User: How can a small helical binder grip a site made of strands and loops, where greasy side chains lie among charged ones and exposed backbone? The target is a protein from Actinomycetota annotated as "polyketide cyclase / dehydrase and lipid transport", possibly one domain of it.

Target: MVEIHLERTIAAPVEQVFDWLADPTKLAAAPLVLKAGYTKDSPPPGAGAVREVTALGAWFREQITAVDRPRSYSYLILRSFPPLIHQGGTLTFTPSDGGTHVDWLTTYTHPARAGGRFLEVVSRPILRSSFVAVLDGCAAALES

Starting minibinder: SYLPKLYARLLVQRRKDIQNVINALIRYAESGGSPEALKEVEKAIDDLSDVYKQGWDTWAAMQ

This is the structural model for those sequences.
Amino acid sequence: MVEIHLERTIAAPVEQVFDWLADPTKLAAAPLVLKAGYTKDSPPPGAGAVREVTALGAWFREQITAVDRPRSYSYLILRSFPPLIHQGGTLTFTPSDGGTHVDWLTTYTHPARAGGRFLEVVSRPILRSSFVAVLDGCAAALES
Amino acid sequence: SYLPKLYARLLVQRRKDIQNVINALIRYAESGGSPEALKEVEKAIDDLSDVYKQGWDTWAAMQ
């Protein structure tokens, strides 16, 4: 099982940080992401909305499963290539001394027939660095 | 093991679509960001996405 857990303090108000990171188009701040956004037929933004991410080496279709603005949102990968089993992902936003503390936790496995432990080992650093790049993009956009 | 071979076959199958994205990005940069070249990038990305979606559909049908 892969766990990616990131924490970052961004020097901006919690509602701005939440809204920036909840915008699926902002996932394209990661360098390998070619396109990201809500699907054409997605329900309105919020719980039930469906987002899609296309990267050079992967594709993801994800549903927003819970939203508690500005404190947290959660998502679940419904379909992906390479295939994975996603246990869920949550971003939690807490006002802090430096602005907003962001906690990003997500866990997944690759089925043995879809890459298994080999793909888990390879994918973890790539996904982690992509999430770091998204957090860096948020900081660059919102910090003065 | 057969799993790295499956993944390698899927990467080879996507090679043309990845090349098309890269080439469209190069043409977009050379055009100075023209709206016409941007549409070509978007088309190339959508074609790549369709290959990934087909990959998921094949996987899901085997489950």
């Amino acid at each position: 099982m892969v766990e990616i857990h990131l924490e970052r303090t961004i020097a901006a108000p919690v509602e701005q940080v939440f809204d920036w990171l909840a915008d699926p188009t902002k996932l394209a701040a990661a360098p390998l992401v070619l396109k990201a956004g809500y699907t054409k037929d997605s329900p309105p933004p919020g719980a039930g909305a469906v987002r899609e991410v296309t990267a050079l080496g992967a594709w993801f279709r994800e549903q927003i499963t819970a939203v508690d603005r500005p404190r947290s949102y959660s998502y679940l990968i419904l379909r992906s290539f390479p295939p994975l089993i996603h246990q869920g992902g949550t971003l939690t936003f807490t006002p802090s001394d430096g602005g907003t503390h962001v906690d990003w936790l997500t866990t997944y496995t690759h089925p043995a027939r879809a890459g298994g432990r080999f793909l888990e080992v390879v994918s973890r650093p790539i996904l982690r660095s992509s999430f770091v790049a998204v957090l860096d993009g948020c900081a660059a956009a919102l910090e003065s | 093991s057969y799993l790295p071979k499956l993944y390698a076959r899927l990467l080879v199958q996507r090679r043309k679509d990845i090349q098309n994205v890269i080439n469209a990005l190069i043409r977009y940069a050379e055009s100075g960001g023209s709206p016409e070249a941007l549409k070509e990038v978007e088309k190339a990305i959508d074609d790549l996405s369709d290959v990934y979606k087909q990959g998921w559909d094949t996987w899901a049908a085997m489950q």

Model: It has to cover the nonpolar surface while giving partners to the polar groups it takes out of water. None of these binders has been made or assayed, and all structures and binding effects are predictions.

User: What happens with Ser49 to Glu, in the binder's second helix?

Model: Ser49 hydrogen-bonds to target Thr54. With Glu, predicted affinity increases, and this becomes the working design. Glu49 keeps that bond and adds a salt bridge to target Lys35, which probably outweighs the like charge of nearby target Glu52 and a lost contact between binder Trp56 and target Pro83.

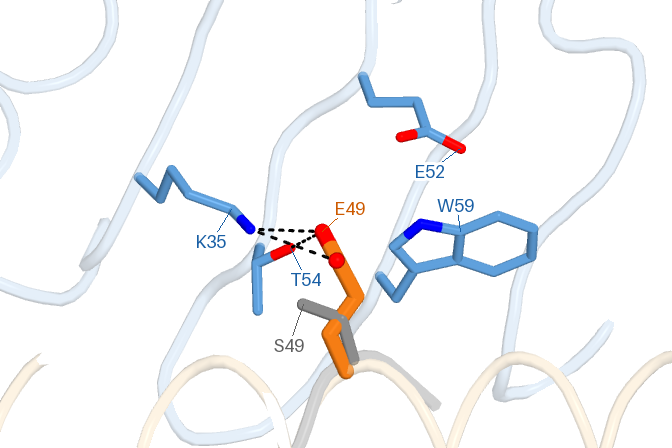
Ser49 to Glu, with the old side chain gray, the new one orange, and target Lys35, Glu52, Thr54 and Trp59 blue. Dashes in these pictures mark polar contacts in a single prediction; the description keeps to bonds found in a majority of the models.

User: And Leu48 to Lys, next door?

Model: Leu48 only grazes target Leu34, Ala55 and Leu56. The design ranks far worse. Lys48 lies against Leu34 and Leu56 and bonds to the Leu56 backbone, but binder Tyr52 loses its hydrogen bond to the backbone of target Ala58. Putting a charge in nonpolar surroundings likely costs more than the new contacts repay.

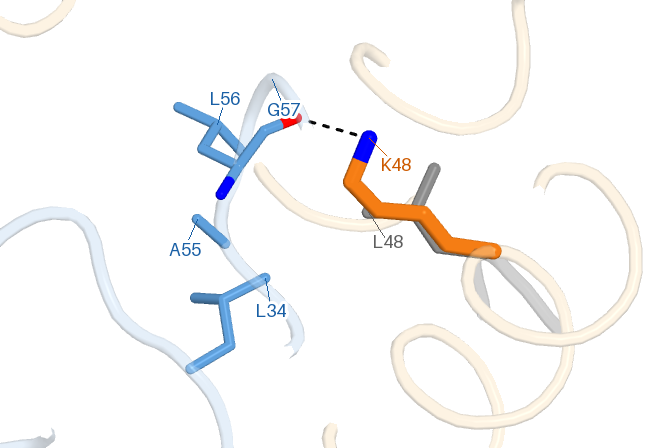
Leu48 to Lys, beside target Leu34, Ala55, Leu56 and Gly57.

User: What about Arg14 to Lys, in the first helix?

Model: Arg14 rests on target Phe81. Predicted affinity is essentially unchanged, and the working design keeps Arg. Lys14 merely brushes target Gly57, suggesting that the Arg contact with Phe81 contributes little here.

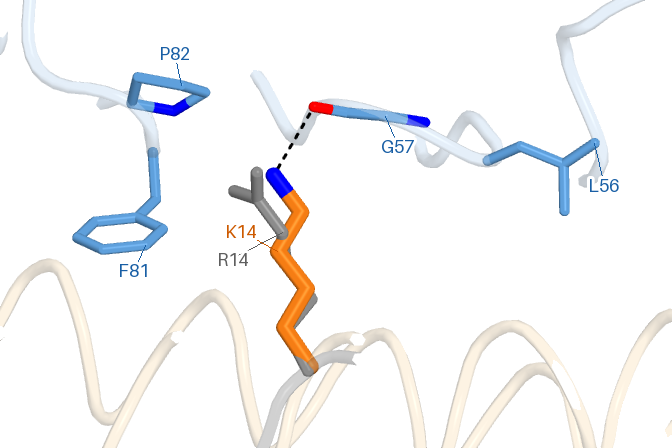
Arg14 to Lys, with target Leu56, Gly57, Phe81 and Pro82.

User: And Gln63 to Asp, at the binder's tail?

Model: Gln63 makes faint contact with target Arg113. The predicted effect is neutral, so Gln stays. Asp63 finds no lasting partner, perhaps because the chain end is too mobile to hold a salt bridge.

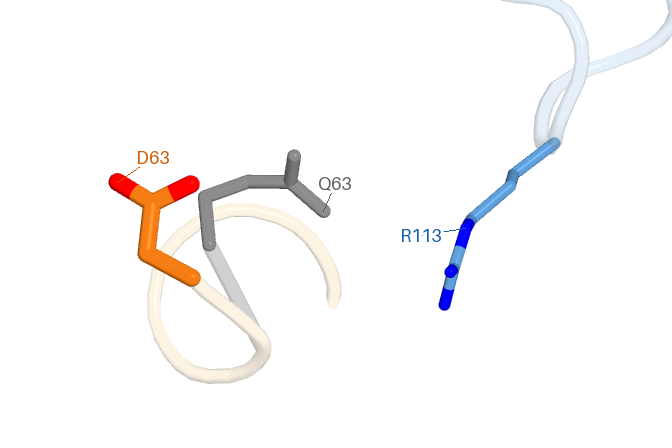
Gln63 to Asp, with target Arg113.

User: How does binder Trp59 to Val fare?

Model: This second-helix Trp lies against target loop residues Pro83, Pro111 and Ala114. The substitution is predicted to destabilize the complex greatly. The binder can no longer be placed reliably, plausibly because Val is too small to span the surface that the indole ring covers.

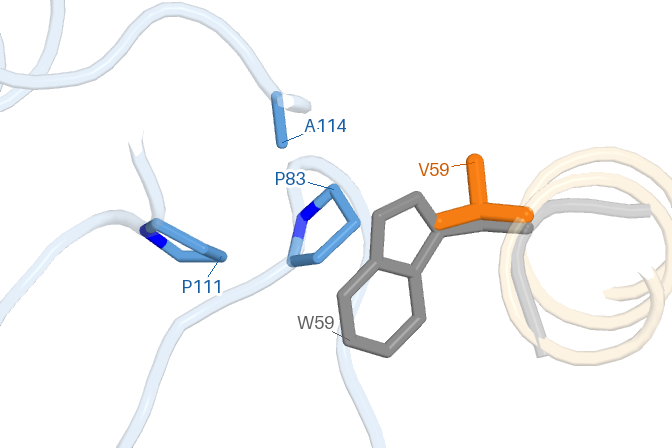
Binder Trp59 to Val, with target Pro83, Pro111 and Ala114.

User: What does Ile45 to Val do?

Model: Ile45, in the second helix, sits against target Leu34 and Lys35. The design ranks about level, and Ile is retained. Val touches both residues too, so the extra carbon of Ile seems dispensable.

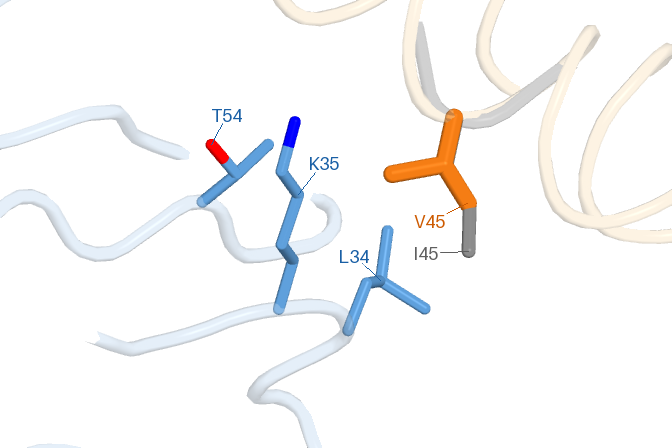
Ile45 to Val, with target Leu34, Lys35 and Thr54.

User: And Leu48 to Asn?

Model: Leu48 is at the fringe of target Leu34, Ala55 and Leu56. Predicted affinity decreases sharply. Asn makes only glancing contacts, and binder Tyr52 loses its bond to the backbone of target Leu56. Since Lys also fares badly, Leu may supply nonpolar packing that supports the binder's helices and positions Tyr52.

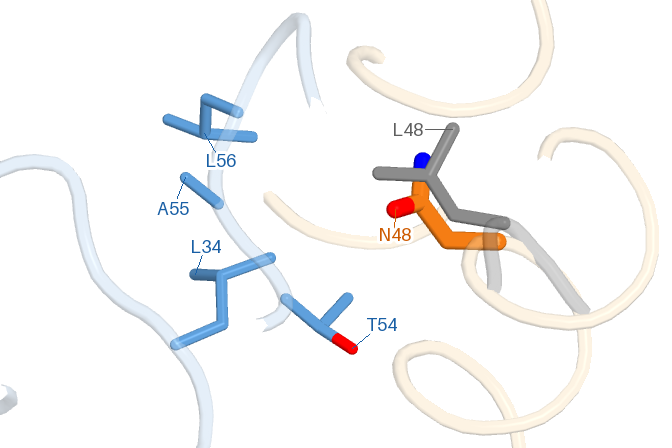
Leu48 to Asn, with target Leu34, Thr54, Ala55 and Leu56.

User: What follows from Lys53 to Phe?

Model: Lys53, in the second helix, forms a salt bridge with target Glu52 and lies along target Trp59. The predicted effect is strongly negative, and no dependable binding arrangement emerges. Phe cannot pair with Glu52, which may explain the loss.

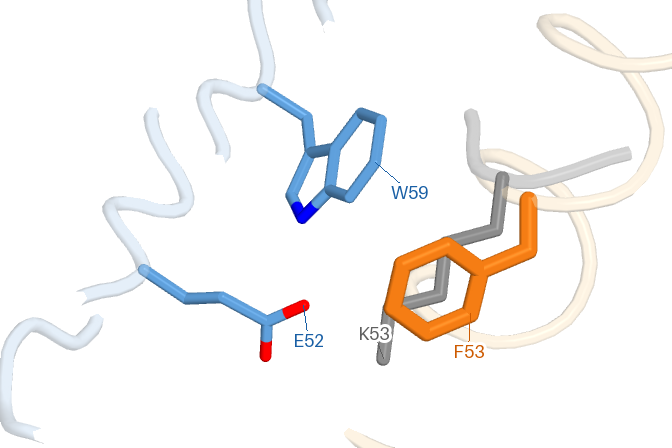
Lys53 to Phe, laid onto the earlier design's pose, with target Glu52 and Trp59.

User: How about Ile45 to Phe?

Model: Ile45 contacts the strand residues Leu34 and Lys35 of the target. This substitution is predicted to impair binding severely. Phe still touches both, but binder Tyr52 loses its bond to the target Ala58 backbone, while binder Leu3 gains contacts at the far end of the site. The bulky ring may shift the whole binder.

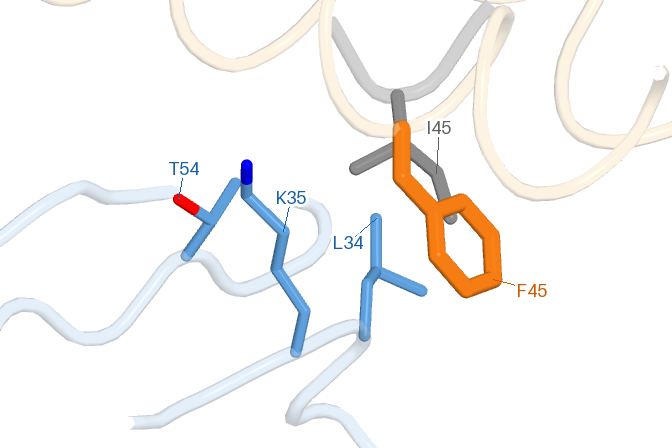
Ile45 to Phe, with target Leu34, Lys35 and Thr54.

User: And Trp56 to Tyr?

Model: In the working design, this second-helix Trp covers target Trp59, Arg79 and Ser80. Predicted affinity hardly moves, and Trp stays. Tyr still reaches target Trp59 and Arg79, so a smaller aromatic ring apparently suffices.

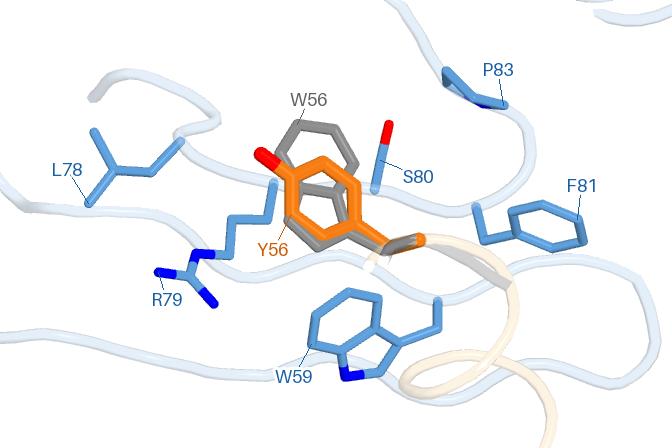
Trp56 to Tyr, with target residues including Trp59, Arg79 and Ser80.

User: What about Ile45 to Leu?

Model: Ile45 touches both Leu34 and Lys35 on the target. The design ranks worse. Leu keeps only the Leu34 contact, and the salt bridge from binder Asp46 to Lys35 disappears, despite some gains elsewhere. Ile and Val both branch at the beta carbon, unlike Leu and Phe, so that compact shape may be what fits.

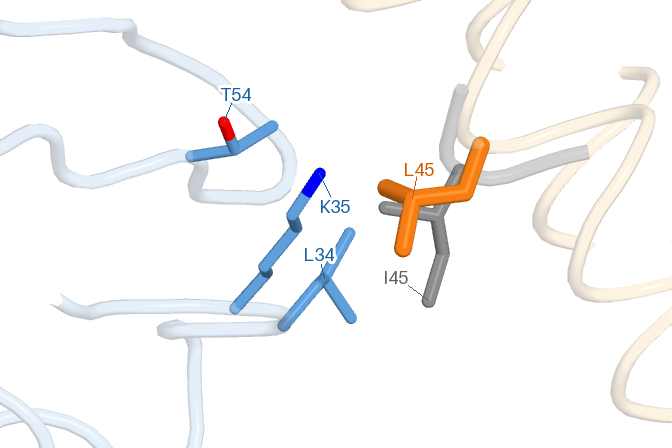
Ile45 to Leu, with target Leu34, Lys35 and Thr54.

User: What happens with Leu3 to Tyr?

Model: Leu3, early in the first helix, leans on target Arg113. The substitution is predicted to improve binding and joins Glu49 in the working design. Tyr3 itself has no persistent target contact, but binder Leu11 now meets target Phe81, and binder Arg14 bonds to the backbone of target Gly57. The benefit may be indirect, though the contacts do not show how it arises.

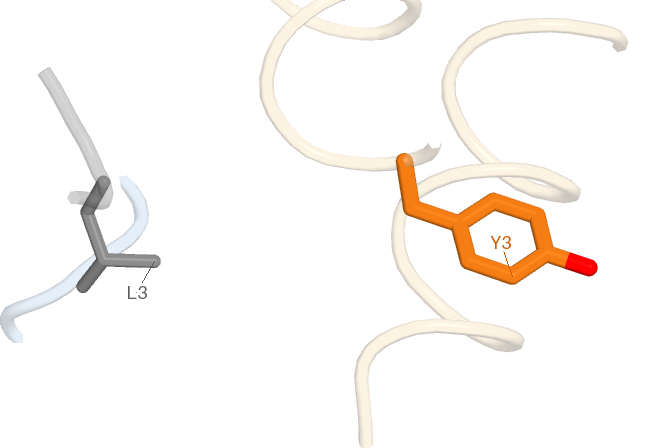
Leu3 to Tyr, with the old binder laid onto the new pose and no target residue near enough to draw.

User: And binder Trp59 to Ile?

Model: The Trp now touches target Pro83, Pro111, Arg113 and Ala114. Predicted affinity decreases steeply, and the binder's placement becomes uncertain. As with Val, being hydrophobic seems insufficient without a broad, flat ring.

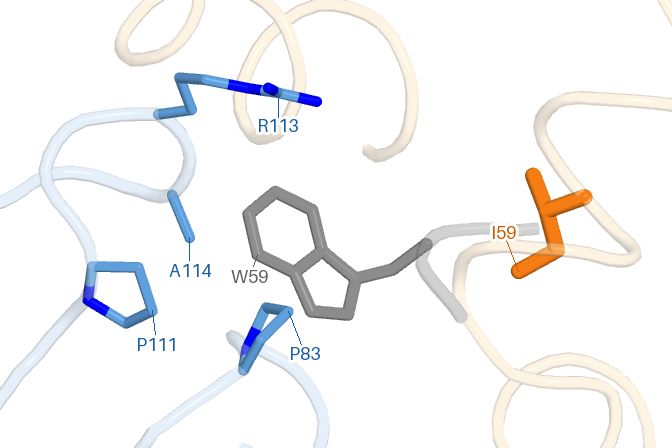
Binder Trp59 to Ile, laid onto the earlier design's pose, with target Pro83, Pro111, Arg113 and Ala114.

User: What about binder Trp59 to Glu?

Model: The Trp occupies that same loop patch, which includes target Arg113. This design ranks far worse, with no trustworthy model of the complex. Any attraction to Arg113 presumably cannot replace the ring's packing against the prolines.

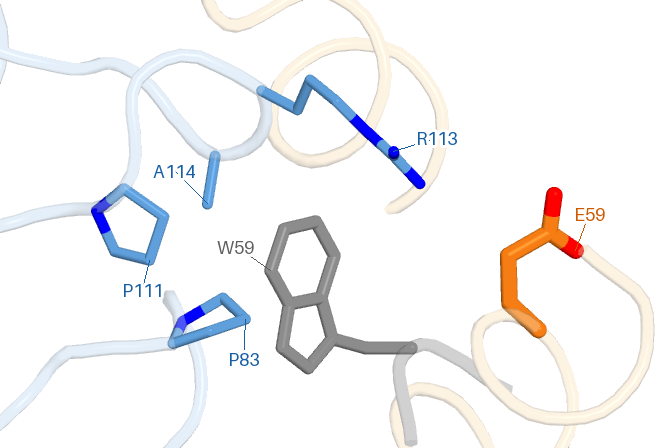
Binder Trp59 to Glu, laid onto the earlier design's pose, with target Pro83, Pro111, Arg113 and Ala114.

User: How does Ile45 to Leu fare with Tyr3 present?

Model: Ile45 still rests on target Leu34 and Lys35. The predicted effect is again negative. Leu loses Lys35, binder Asp46 loses its salt bridge, and binder Val21 leaves target Leu34. This supports the idea that shape matters here even at equal size.

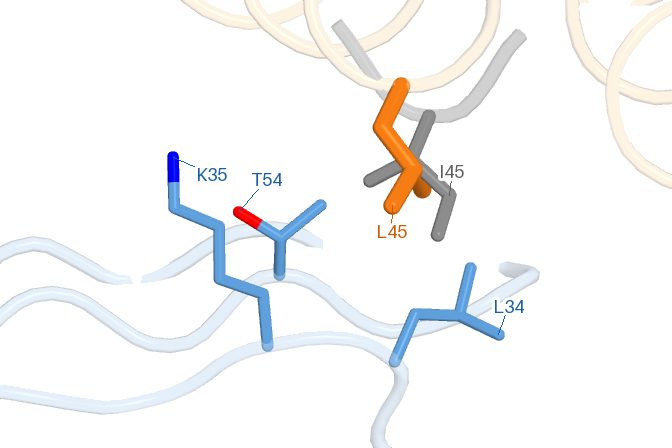
Ile45 to Leu, alongside target Leu34, Lys35 and Thr54.

User: And Ile22 to Leu?

Model: Ile22, in the first helix, contacts target Leu56. The change is predicted to destabilize the complex, so Ile stays. Leu22 also touches Leu56, but binder Arg14 loses its bond to the target Gly57 backbone. Different branching may nudge the helix along this loop.

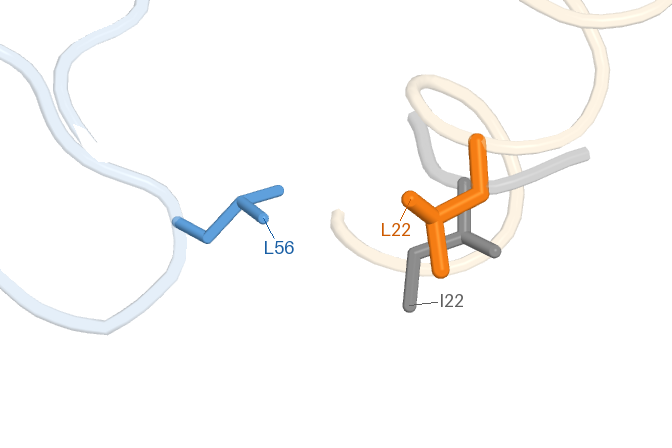
Ile22 to Leu, with target Leu56.

User: What does Lys53 to Asn do?

Model: Lys53 pairs with target Glu52 and rests on target Trp59, near the like charge of target Arg61. Asn is predicted to impair binding greatly, leaving no well-defined bound position. Together with Phe, this suggests that the position needs a positive charge on a long side chain.

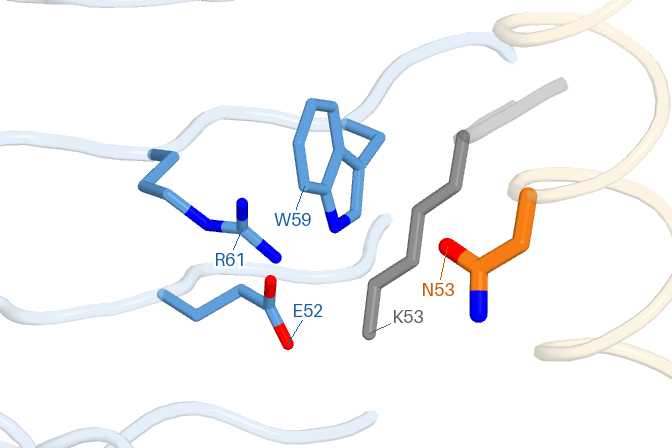
Lys53 to Asn, with target Glu52, Trp59 and Arg61.

User: And Gly55 to Leu?

Model: Gly55, in the second helix, scarcely reaches target Phe81. The predicted effect is positive, and Leu enters the working design. It settles against Phe81, although binder Tyr7 leaves that ring and binder Tyr52 loses contacts with target Thr54 and Ala55. Leu probably fills empty space, and it may also steady the helix better than Gly.

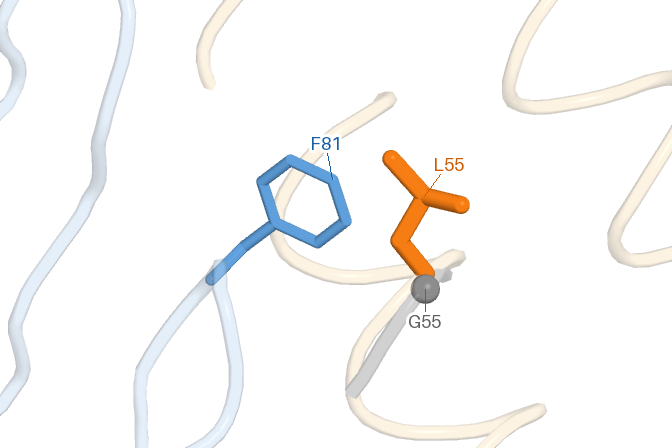
Gly55 to Leu, with target Phe81.

User: Which design is best overall?

Model: The one combining Leu3 to Tyr, Ser49 to Glu and Gly55 to Leu. It ranks far better than the start, and its interface is predicted with confidence.

Its sequence: SYYPKLYARLLVQRRKDIQNVINALIRYAESGGSPEALKEVEKAIDDLEDVYKQLWDTWAAMQ

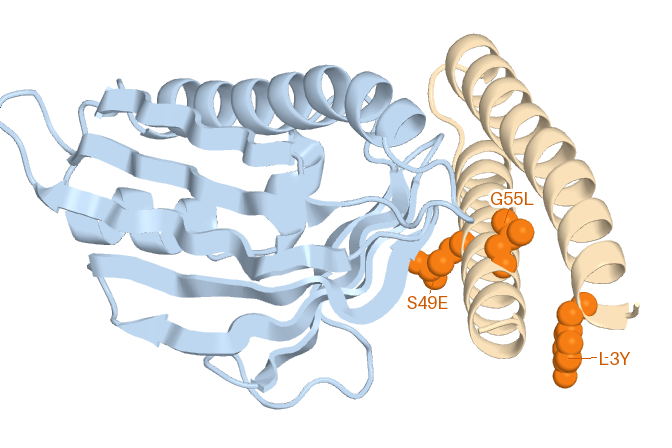
The whole final complex, with the target pale blue, the binder pale orange, and side chains that differ from the start as orange spheres.

User: What does this target want from a binder?

Model: The predictions favor nonpolar cover over several patches. Binder Ile18, Val21, Ile22 and Ile45 cover target Leu34 and Leu56, with Ile preferred over Leu at 22 and either Ile or Val at 45. Binder Leu11 and Leu55 meet target Phe81, and binder Trp59 lays its broad ring on target Pro83 and Pro111. Binder position 56 accepts Trp or Tyr. Binder Tyr52 combines aromatic packing with hydrogen bonds to the backbone of target Leu56 and Ala58, though no substitution tests it.

They also favor matched charges along the strands: binder Asp46 and Glu49 for target Lys35, and binder Lys53 for target Glu52. Leu at binder position 48 and Tyr at 3 are preferred despite having little direct contact with the target.

On the binder, the predictions argue against Lys or Asn at 48, Leu or Phe at 45, uncharged replacements for Lys53, and smaller aliphatic or acidic side chains at 59.